Side-chain replacements in a nanobody designed against a PD(D/E)XK endonuclease domain protein

Target, a PD(D/E)XK endonuclease domain-containing protein from Chloroflexota: MTINKTNAMQNGQGSPSILLLSKQKNSKKQGDIGLAIAIAWFEMNGYPTLIPLTDSQDYDLGIDLGHKIARVQVRTTYHKKESGVYKVNLAVSGGNRSGIGKIKYFDPQKVDYLFVVTETLEKYFIPSILIEARRVVTLSDKYAEYKVE

Starting binder, a 124-residue nanobody: QVQLVESGGSLVQPGGSLRLSCAASGRTPFVRAKGWFRQAPGKEREFVAAINLNTGSTNYADSAKGRFTLSRDNTKNTVYLQMNSLKPDDTAVYYCAAGMPADNAPSPSSYDYWGQGTQVTVSS

In silico complex, binder last:
Amino acid sequence: MTINKTNAMQNGQGSPSILLLSKQKNSKKQGDIGLAIAIAWFEMNGYPTLIPLTDSQDYDLGIDLGHKIARVQVRTTYHKKESGVYKVNLAVSGGNRSGIGKIKYFDPQKVDYLFVVTETLEKYFIPSILIEARRVVTLSDKYAEYKVE
Amino acid sequence: QVQLVESGGSLVQPGGSLRLSCAASGRTPFVRAKGWFRQAPGKEREFVAAINLNTGSTNYADSAKGRFTLSRDNTKNTVYLQMNSLKPDDTAVYYCAAGMPADNAPSPSSYDYWGQGTQVTVSS
């Protein structure tokens, strides 16, 4: 698990800490880290968070707005194009039941927001209705105003 | 919990001006937009104006264009509505609202936090 971290630190061209963990090539761990970052961000920014007890839902996180619970899908990405723009995979294959031949695409009617964490810890908080893509969305200038600190 | 507090509502003569303020008190959750709605007796709550806090982009109802100006203090959680050339039809309770709309949406359902309102009365 940790051997690749040692090499990155010795190189002196260090990436942010999330990038070091992404070198583990463990996509489940990357997702767990992204979710933890999202929870912290929402709590720090005045939104109580809720986690679904099962993992069959189309969202990863709920946030309490007082009058409703909004549904949030959390994604991490390290797929940066040469232009410096990140690509975010929205589609999920398989899941826990029948993965073969089934791809679940992003459905803006089933989630209220997309929260994206990049490998450099940039964060985007995007209303799902603005996302026209169902499989891959590019974090172009269209979404620049939804970048959050 | 955030509390939006409106102020500046008053009785004013037709043709007069008023400036409404909306300040946030307490711990403020992240919001993308703030706006003003109004409700006259016997009528539904209607959109007046909204501003996107990231871009500064504004949206005005047709009844407000040219007479009302929305502005903000970049260093504070305060939004202002300057109302000029007031008419009796502008008489209403004015509500400040804040939330996470996709844009400066005119629908009340796009806003999650509301103030208690401030009364504006335009009368001779």

The site combines aromatic and aliphatic target residues, including W41, Y47, L65, Y113, F125, Y146 and V148, with polar ones such as N45, H67 and E145. The starting binder meets it through R27, P29, F30 and R32 in CDR1, N54 and T55 in CDR2, and M100, A102 and D112 in CDR3. Numbering is sequential along each chain, not an antibody scheme.

All structures and binding outcomes here are computational estimates, and none has been measured. Each step modifies the reference, meaning the best binder so far, and is compared with it.

In step 1, with F30L, the binder is predicted to bind far less tightly. Binder F30 lies against target W41, N45, F125 and V148, while its backbone hydrogen-bonds to N45 and Y47. The variant has no reliable pose, suggesting that leucine, though hydrophobic, cannot stand in for the broad, flat ring.

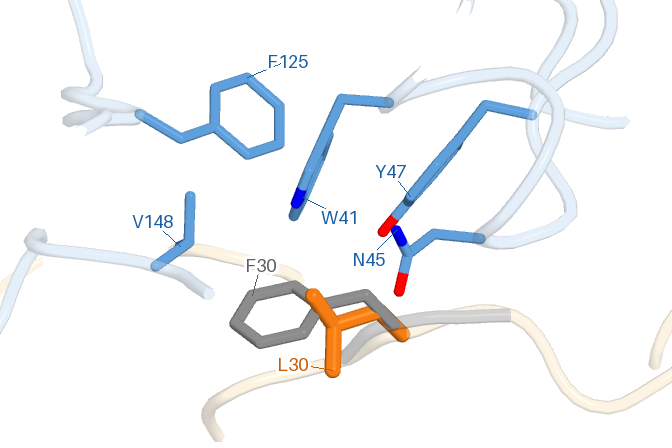
F30L is shown with the old side chain in gray, the new one in orange, and target W41, N45, Y47, F125 and V148 in blue. These views use one predicted model apiece and draw its polar contacts as dashes; only those that persist from model to model count as bonds in the text.

Step 2 combines F30W, N52D and T55Y, which lower predicted affinity far below that of the reference. The complex cannot be modelled with confidence. Tryptophan may be too bulky for the space F30 occupies, while binder D52 may repel target E145 and binder Y55 may crowd it, but these effects cannot be separated.

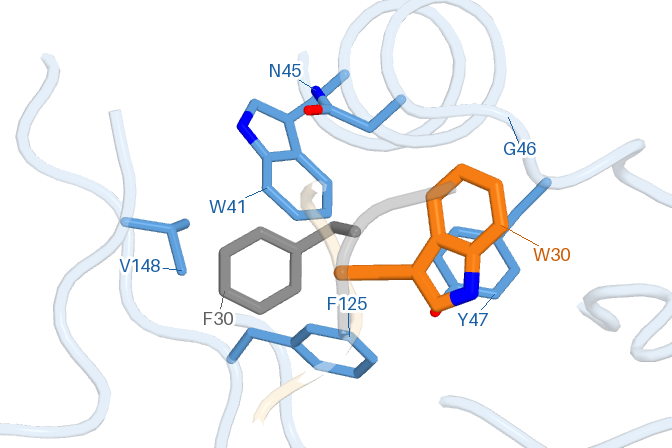
F30W is laid onto the earlier pose, among target W41, N45, G46, Y47, F125 and V148.

In step 3, R27W with Y113I is likely a setback for predicted binding. Binder R27 hydrogen-bonds to the backbone of target M44, and binder Y113 in CDR3 grazes target Y47 and L65. Losing either interaction could matter, although the variant's placement is too uncertain to tell.

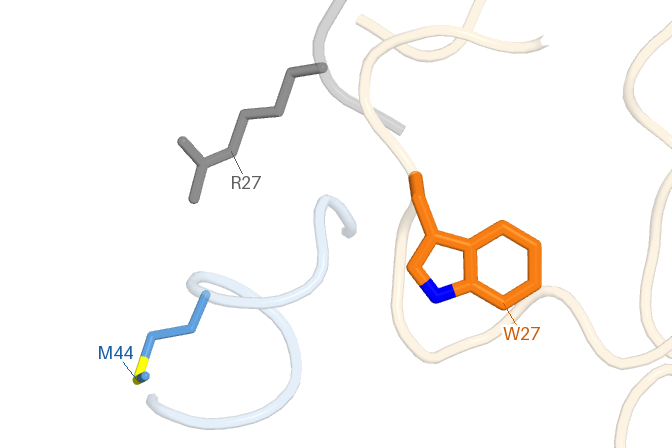
R27W is laid onto the earlier pose, beside target M44.

Against the reference, the P101N variant of step 4 loses heavily on predicted affinity. Binder P101 in CDR3 has no persistent target contact and the variant has no dependable pose, so contacts do not explain the result. Proline may help shape the loop in this sequence context.

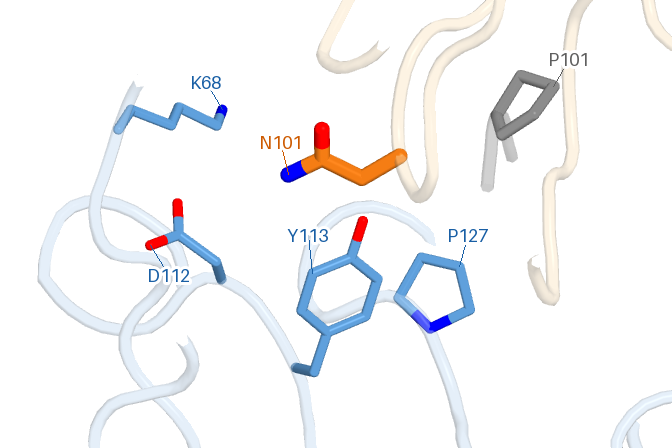
P101N is shown with target K68, D112, Y113 and P127.

For step 5, our model suggests that F30L, V31P and R32E together severely hinder recognition of the target. No convincing pose emerges. In the reference, binder V31 brushes target Y47, while binder R32 hydrogen-bonds to the target F125 backbone and rests on Y146. Proline and the charge reversal could disturb CDR1, but F30L is already damaging alone.

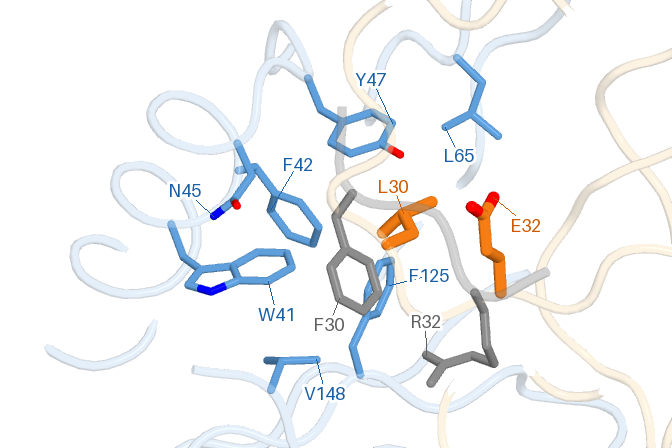
F30L and R32E are shown with target W41, F42, N45, Y47, L65, F125 and V148.

When F30L and G99S enter the binder in step 6, predicted affinity falls sharply. Binder G99 in CDR3 makes no lasting contact, and the variant cannot be placed reliably. Serine there evidently does not compensate for the missing ring at position 30.

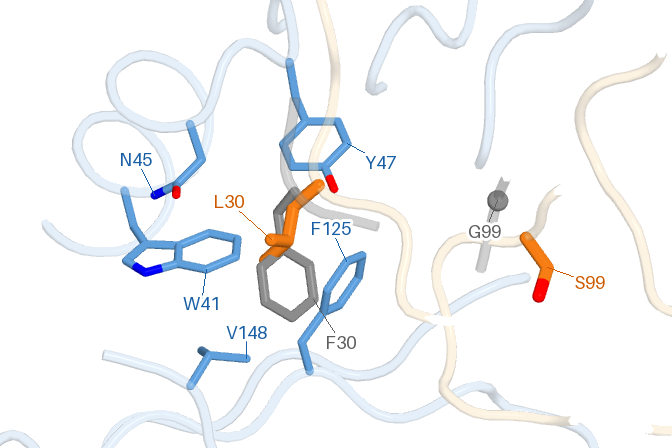
F30L and G99S are shown with target W41, N45, Y47, F125 and V148.

With T28L and R32K in step 7, the binder is expected to bind far less tightly. Binder T28 in CDR1 only skims target N45. Lysine keeps the charge of binder R32 but lacks its flat guanidinium group, which may suit target Y146 better. Without a trustworthy pose or separate variants, neither replacement can be blamed, and the starting design remains the reference.

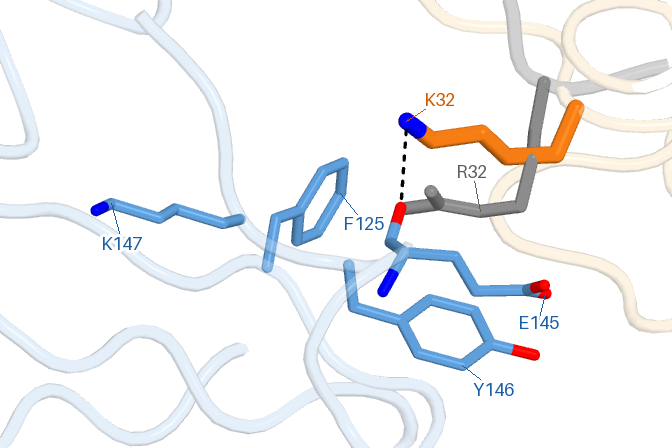
R32K is shown with target F125, E145, Y146 and K147.

In step 8, with the reference as the baseline, N52R, N54K and P101N raise predicted affinity. Binder N52 scarcely reaches target E145, whereas R52 forms a salt bridge with it. Binder N54 hydrogen-bonds to the E145 backbone, whereas K54 lies along E145 and bonds to the backbones of target A144 and K147. Long, positive side chains plausibly suit this acidic residue and the nearby carbonyls.

Binder N101 also gains a hydrogen bond to target Y113, and binder M100 adds packing with target Y47 and L65, although binder A102 loses its contacts with target L130 and Y146. Because P101N alone fares badly, its effect seems to depend on the CDR2 changes. All three replacements are carried forward.

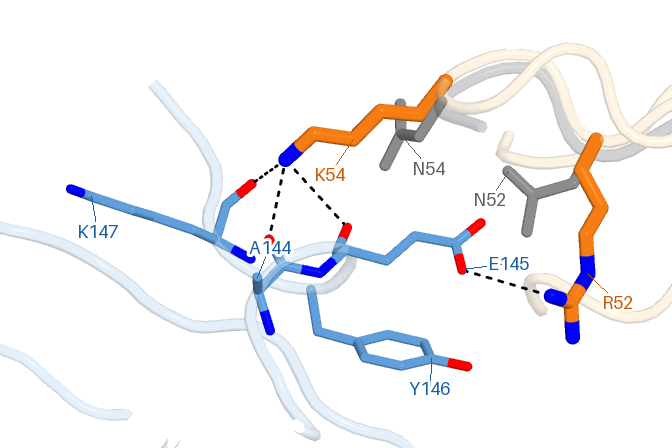
N54K and N52R are shown with target A144, E145, Y146 and K147.

Step 9, comprising F30Y, N101T and D112Y, is likely a setback for modelled binding. Binder Y30 keeps the contacts of phenylalanine, and binder Y112 touches target L65 as well as H67. However, target Y113 loses both its hydrogen bond with binder position 101 and its packing with binder M100. These losses, or the cost of burying the Y30 hydroxyl, may account for the decline.

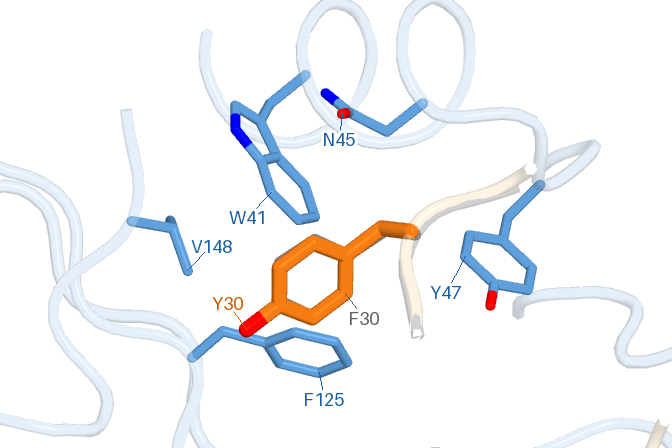
F30Y is shown with target W41, N45, Y47, F125 and V148.

Against the reference, the step 10 variant with P29N, V31I and Y113L loses by a wide margin on computed affinity. Binder P29 sits against target G46 and Y47, while binder V31 and Y113 make only glancing contact. Removing proline may cost both packing and CDR1 rigidity, but the variant has no credible pose and no replacement is isolated.

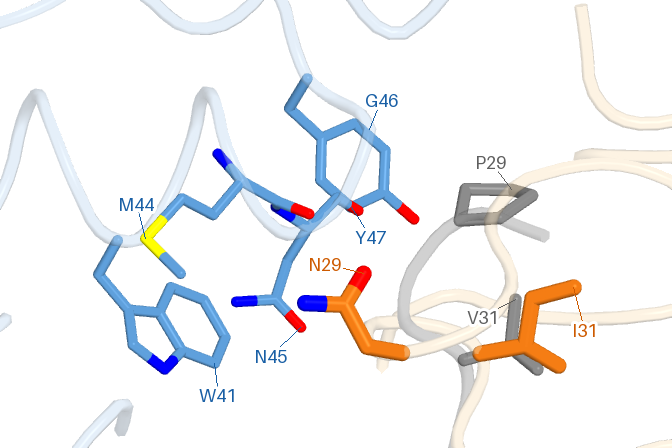
P29N and V31I are laid onto the earlier pose, near target W41, M44, N45, G46 and Y47.

For step 11, our model suggests that T55S with M100L enhances recognition of the target. Binder L100 meets the same target residues as methionine, namely Y47, L65, Y113 and F125, and its branched, less flexible side chain may fit this hydrophobic patch better. Binder S55 largely gives up threonine's contact with target E145. Elsewhere, binder Y113 gains a hydrogen bond to the target L65 backbone, and binder R52 loses its salt bridge. Both replacements join the reference, with their separate contributions unknown.

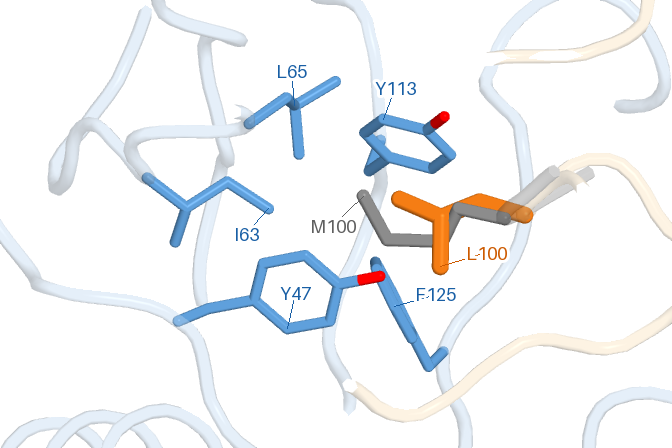
M100L is shown with target Y47, I63, L65, Y113 and F125.

When F30L is put into this reference in step 12, predicted affinity falls steeply. As in step 1, no well-defined pose remains. The gains in the other loops apparently do not relieve the need for a ring against target W41, F125 and V148.

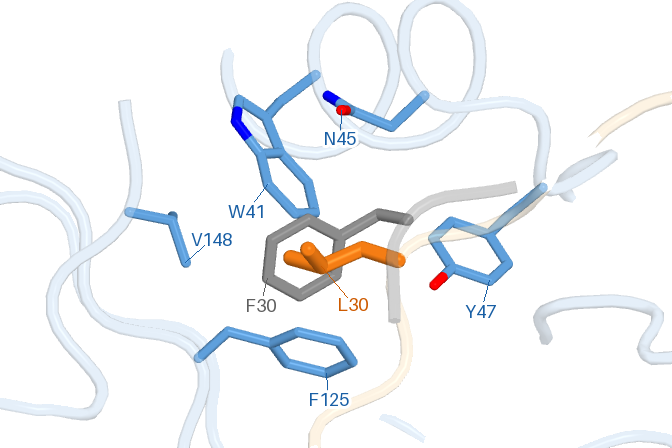
F30L is shown among target W41, N45, Y47, F125 and V148.

With F30S and S55A in step 13, the binder is predicted to bind much less tightly. Its placement on the target is unresolved. Binder S55 hardly touches target E145, so the likelier cause is position 30, where a small, polar serine would leave hydrophobic target surface uncovered.

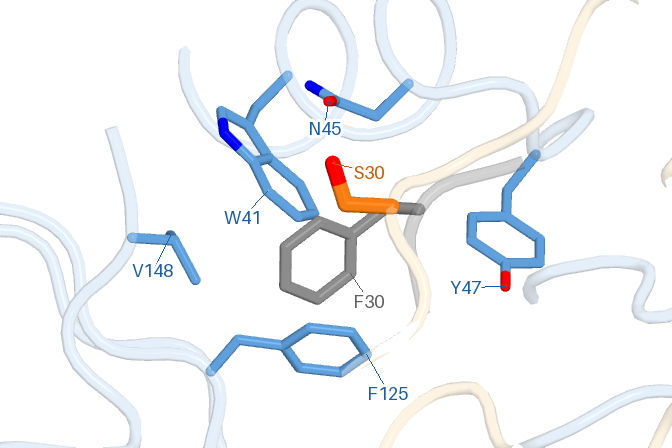
F30S is laid onto the earlier pose, among target W41, N45, Y47, F125 and V148.

In step 14, R32F raises predicted affinity above that of the reference. Binder F32 gives up arginine's hydrogen bond to the target F125 backbone, keeps the packing with F125 and Y146, and adds P127. This suggests that nonpolar contact with these rings is worth more than the charge or the bond. Binder R52 regains its salt bridge to target E145, and target Y113 now hydrogen-bonds to the binder L100 backbone instead of N101. R32F is retained.

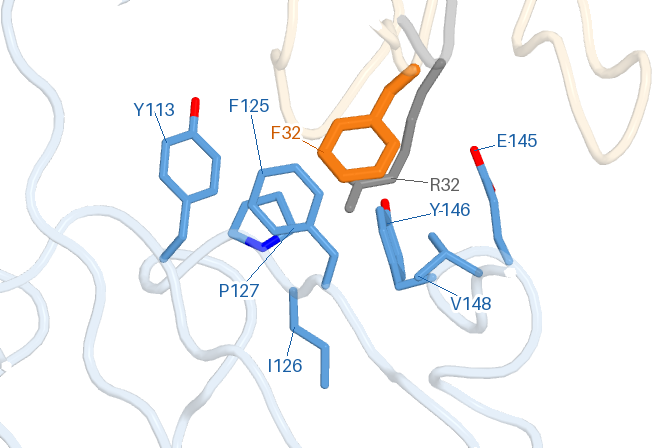
R32F is shown with target Y113, F125, I126, P127, E145, Y146 and V148.

In step 15, A102L is likely neutral for predicted binding. Binder A102 rests on target P127 and L130, whereas L102 rests on E145 and Y146, and both hydrogen-bond to Y146 through their backbone. Binder S55 gains hydrogen bonding to target E145, but binder F30 loses contact with target F125 and binder F32 with target P127. The larger side chain seems to trade contacts without net benefit, so alanine stays.

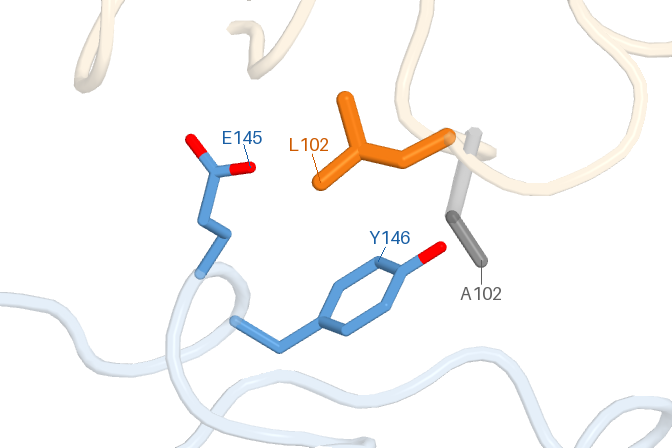
A102L is shown beside target E145 and Y146, with the old binder laid onto the new pose.

The best design overall comes from step 14. It carries R32F, N52R, N54K, T55S, M100L and P101N, has a confidently modelled interface, and is predicted to bind far better than the starting nanobody.

Final sequence: QVQLVESGGSLVQPGGSLRLSCAASGRTPFVFAKGWFRQAPGKEREFVAAIRLKSGSTNYADSAKGRFTLSRDNTKNTVYLQMNSLKPDDTAVYYCAAGLNADNAPSPSSYDYWGQGTQVTVSS

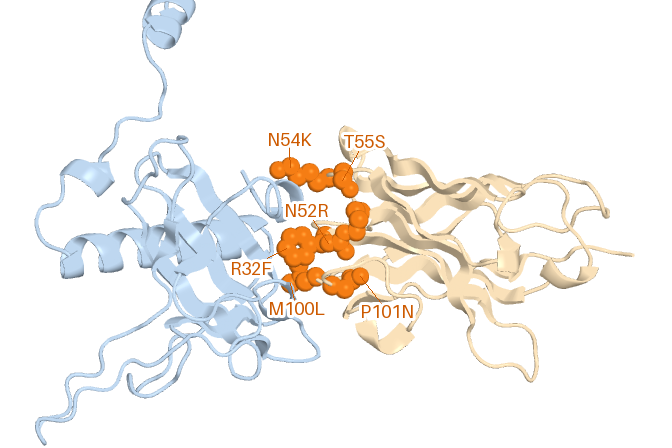
The final complex is shown with the target in pale blue, the binder in pale orange, and side chains that differ from the start as orange spheres.

For this target, the predictions favor hydrophobic packing from CDR1 and CDR3, supported by positive charge in CDR2. Binder position 30 prefers phenylalanine against target W41, N45, F125 and V148, and position 32 prefers phenylalanine to arginine against target F125, P127 and Y146. Binder L100, introduced with S55, suits target Y47, L65, Y113 and F125. Binder R52 and K54, introduced with N101, supply long, basic side chains for target E145 and the adjacent backbone. Binder P29, A102, D112 and Y113 complete the interface, and leucine at 102 offers no predicted advantage.

The predictions argue most clearly against leucine at binder position 30, and against P101N without the accompanying CDR2 changes. Serine, tryptophan or tyrosine at 30, lysine or glutamate at 32, aspartate at 52, and replacements of binder P29 or Y113 also warrant caution, although each fares poorly only in variants that carry other changes too.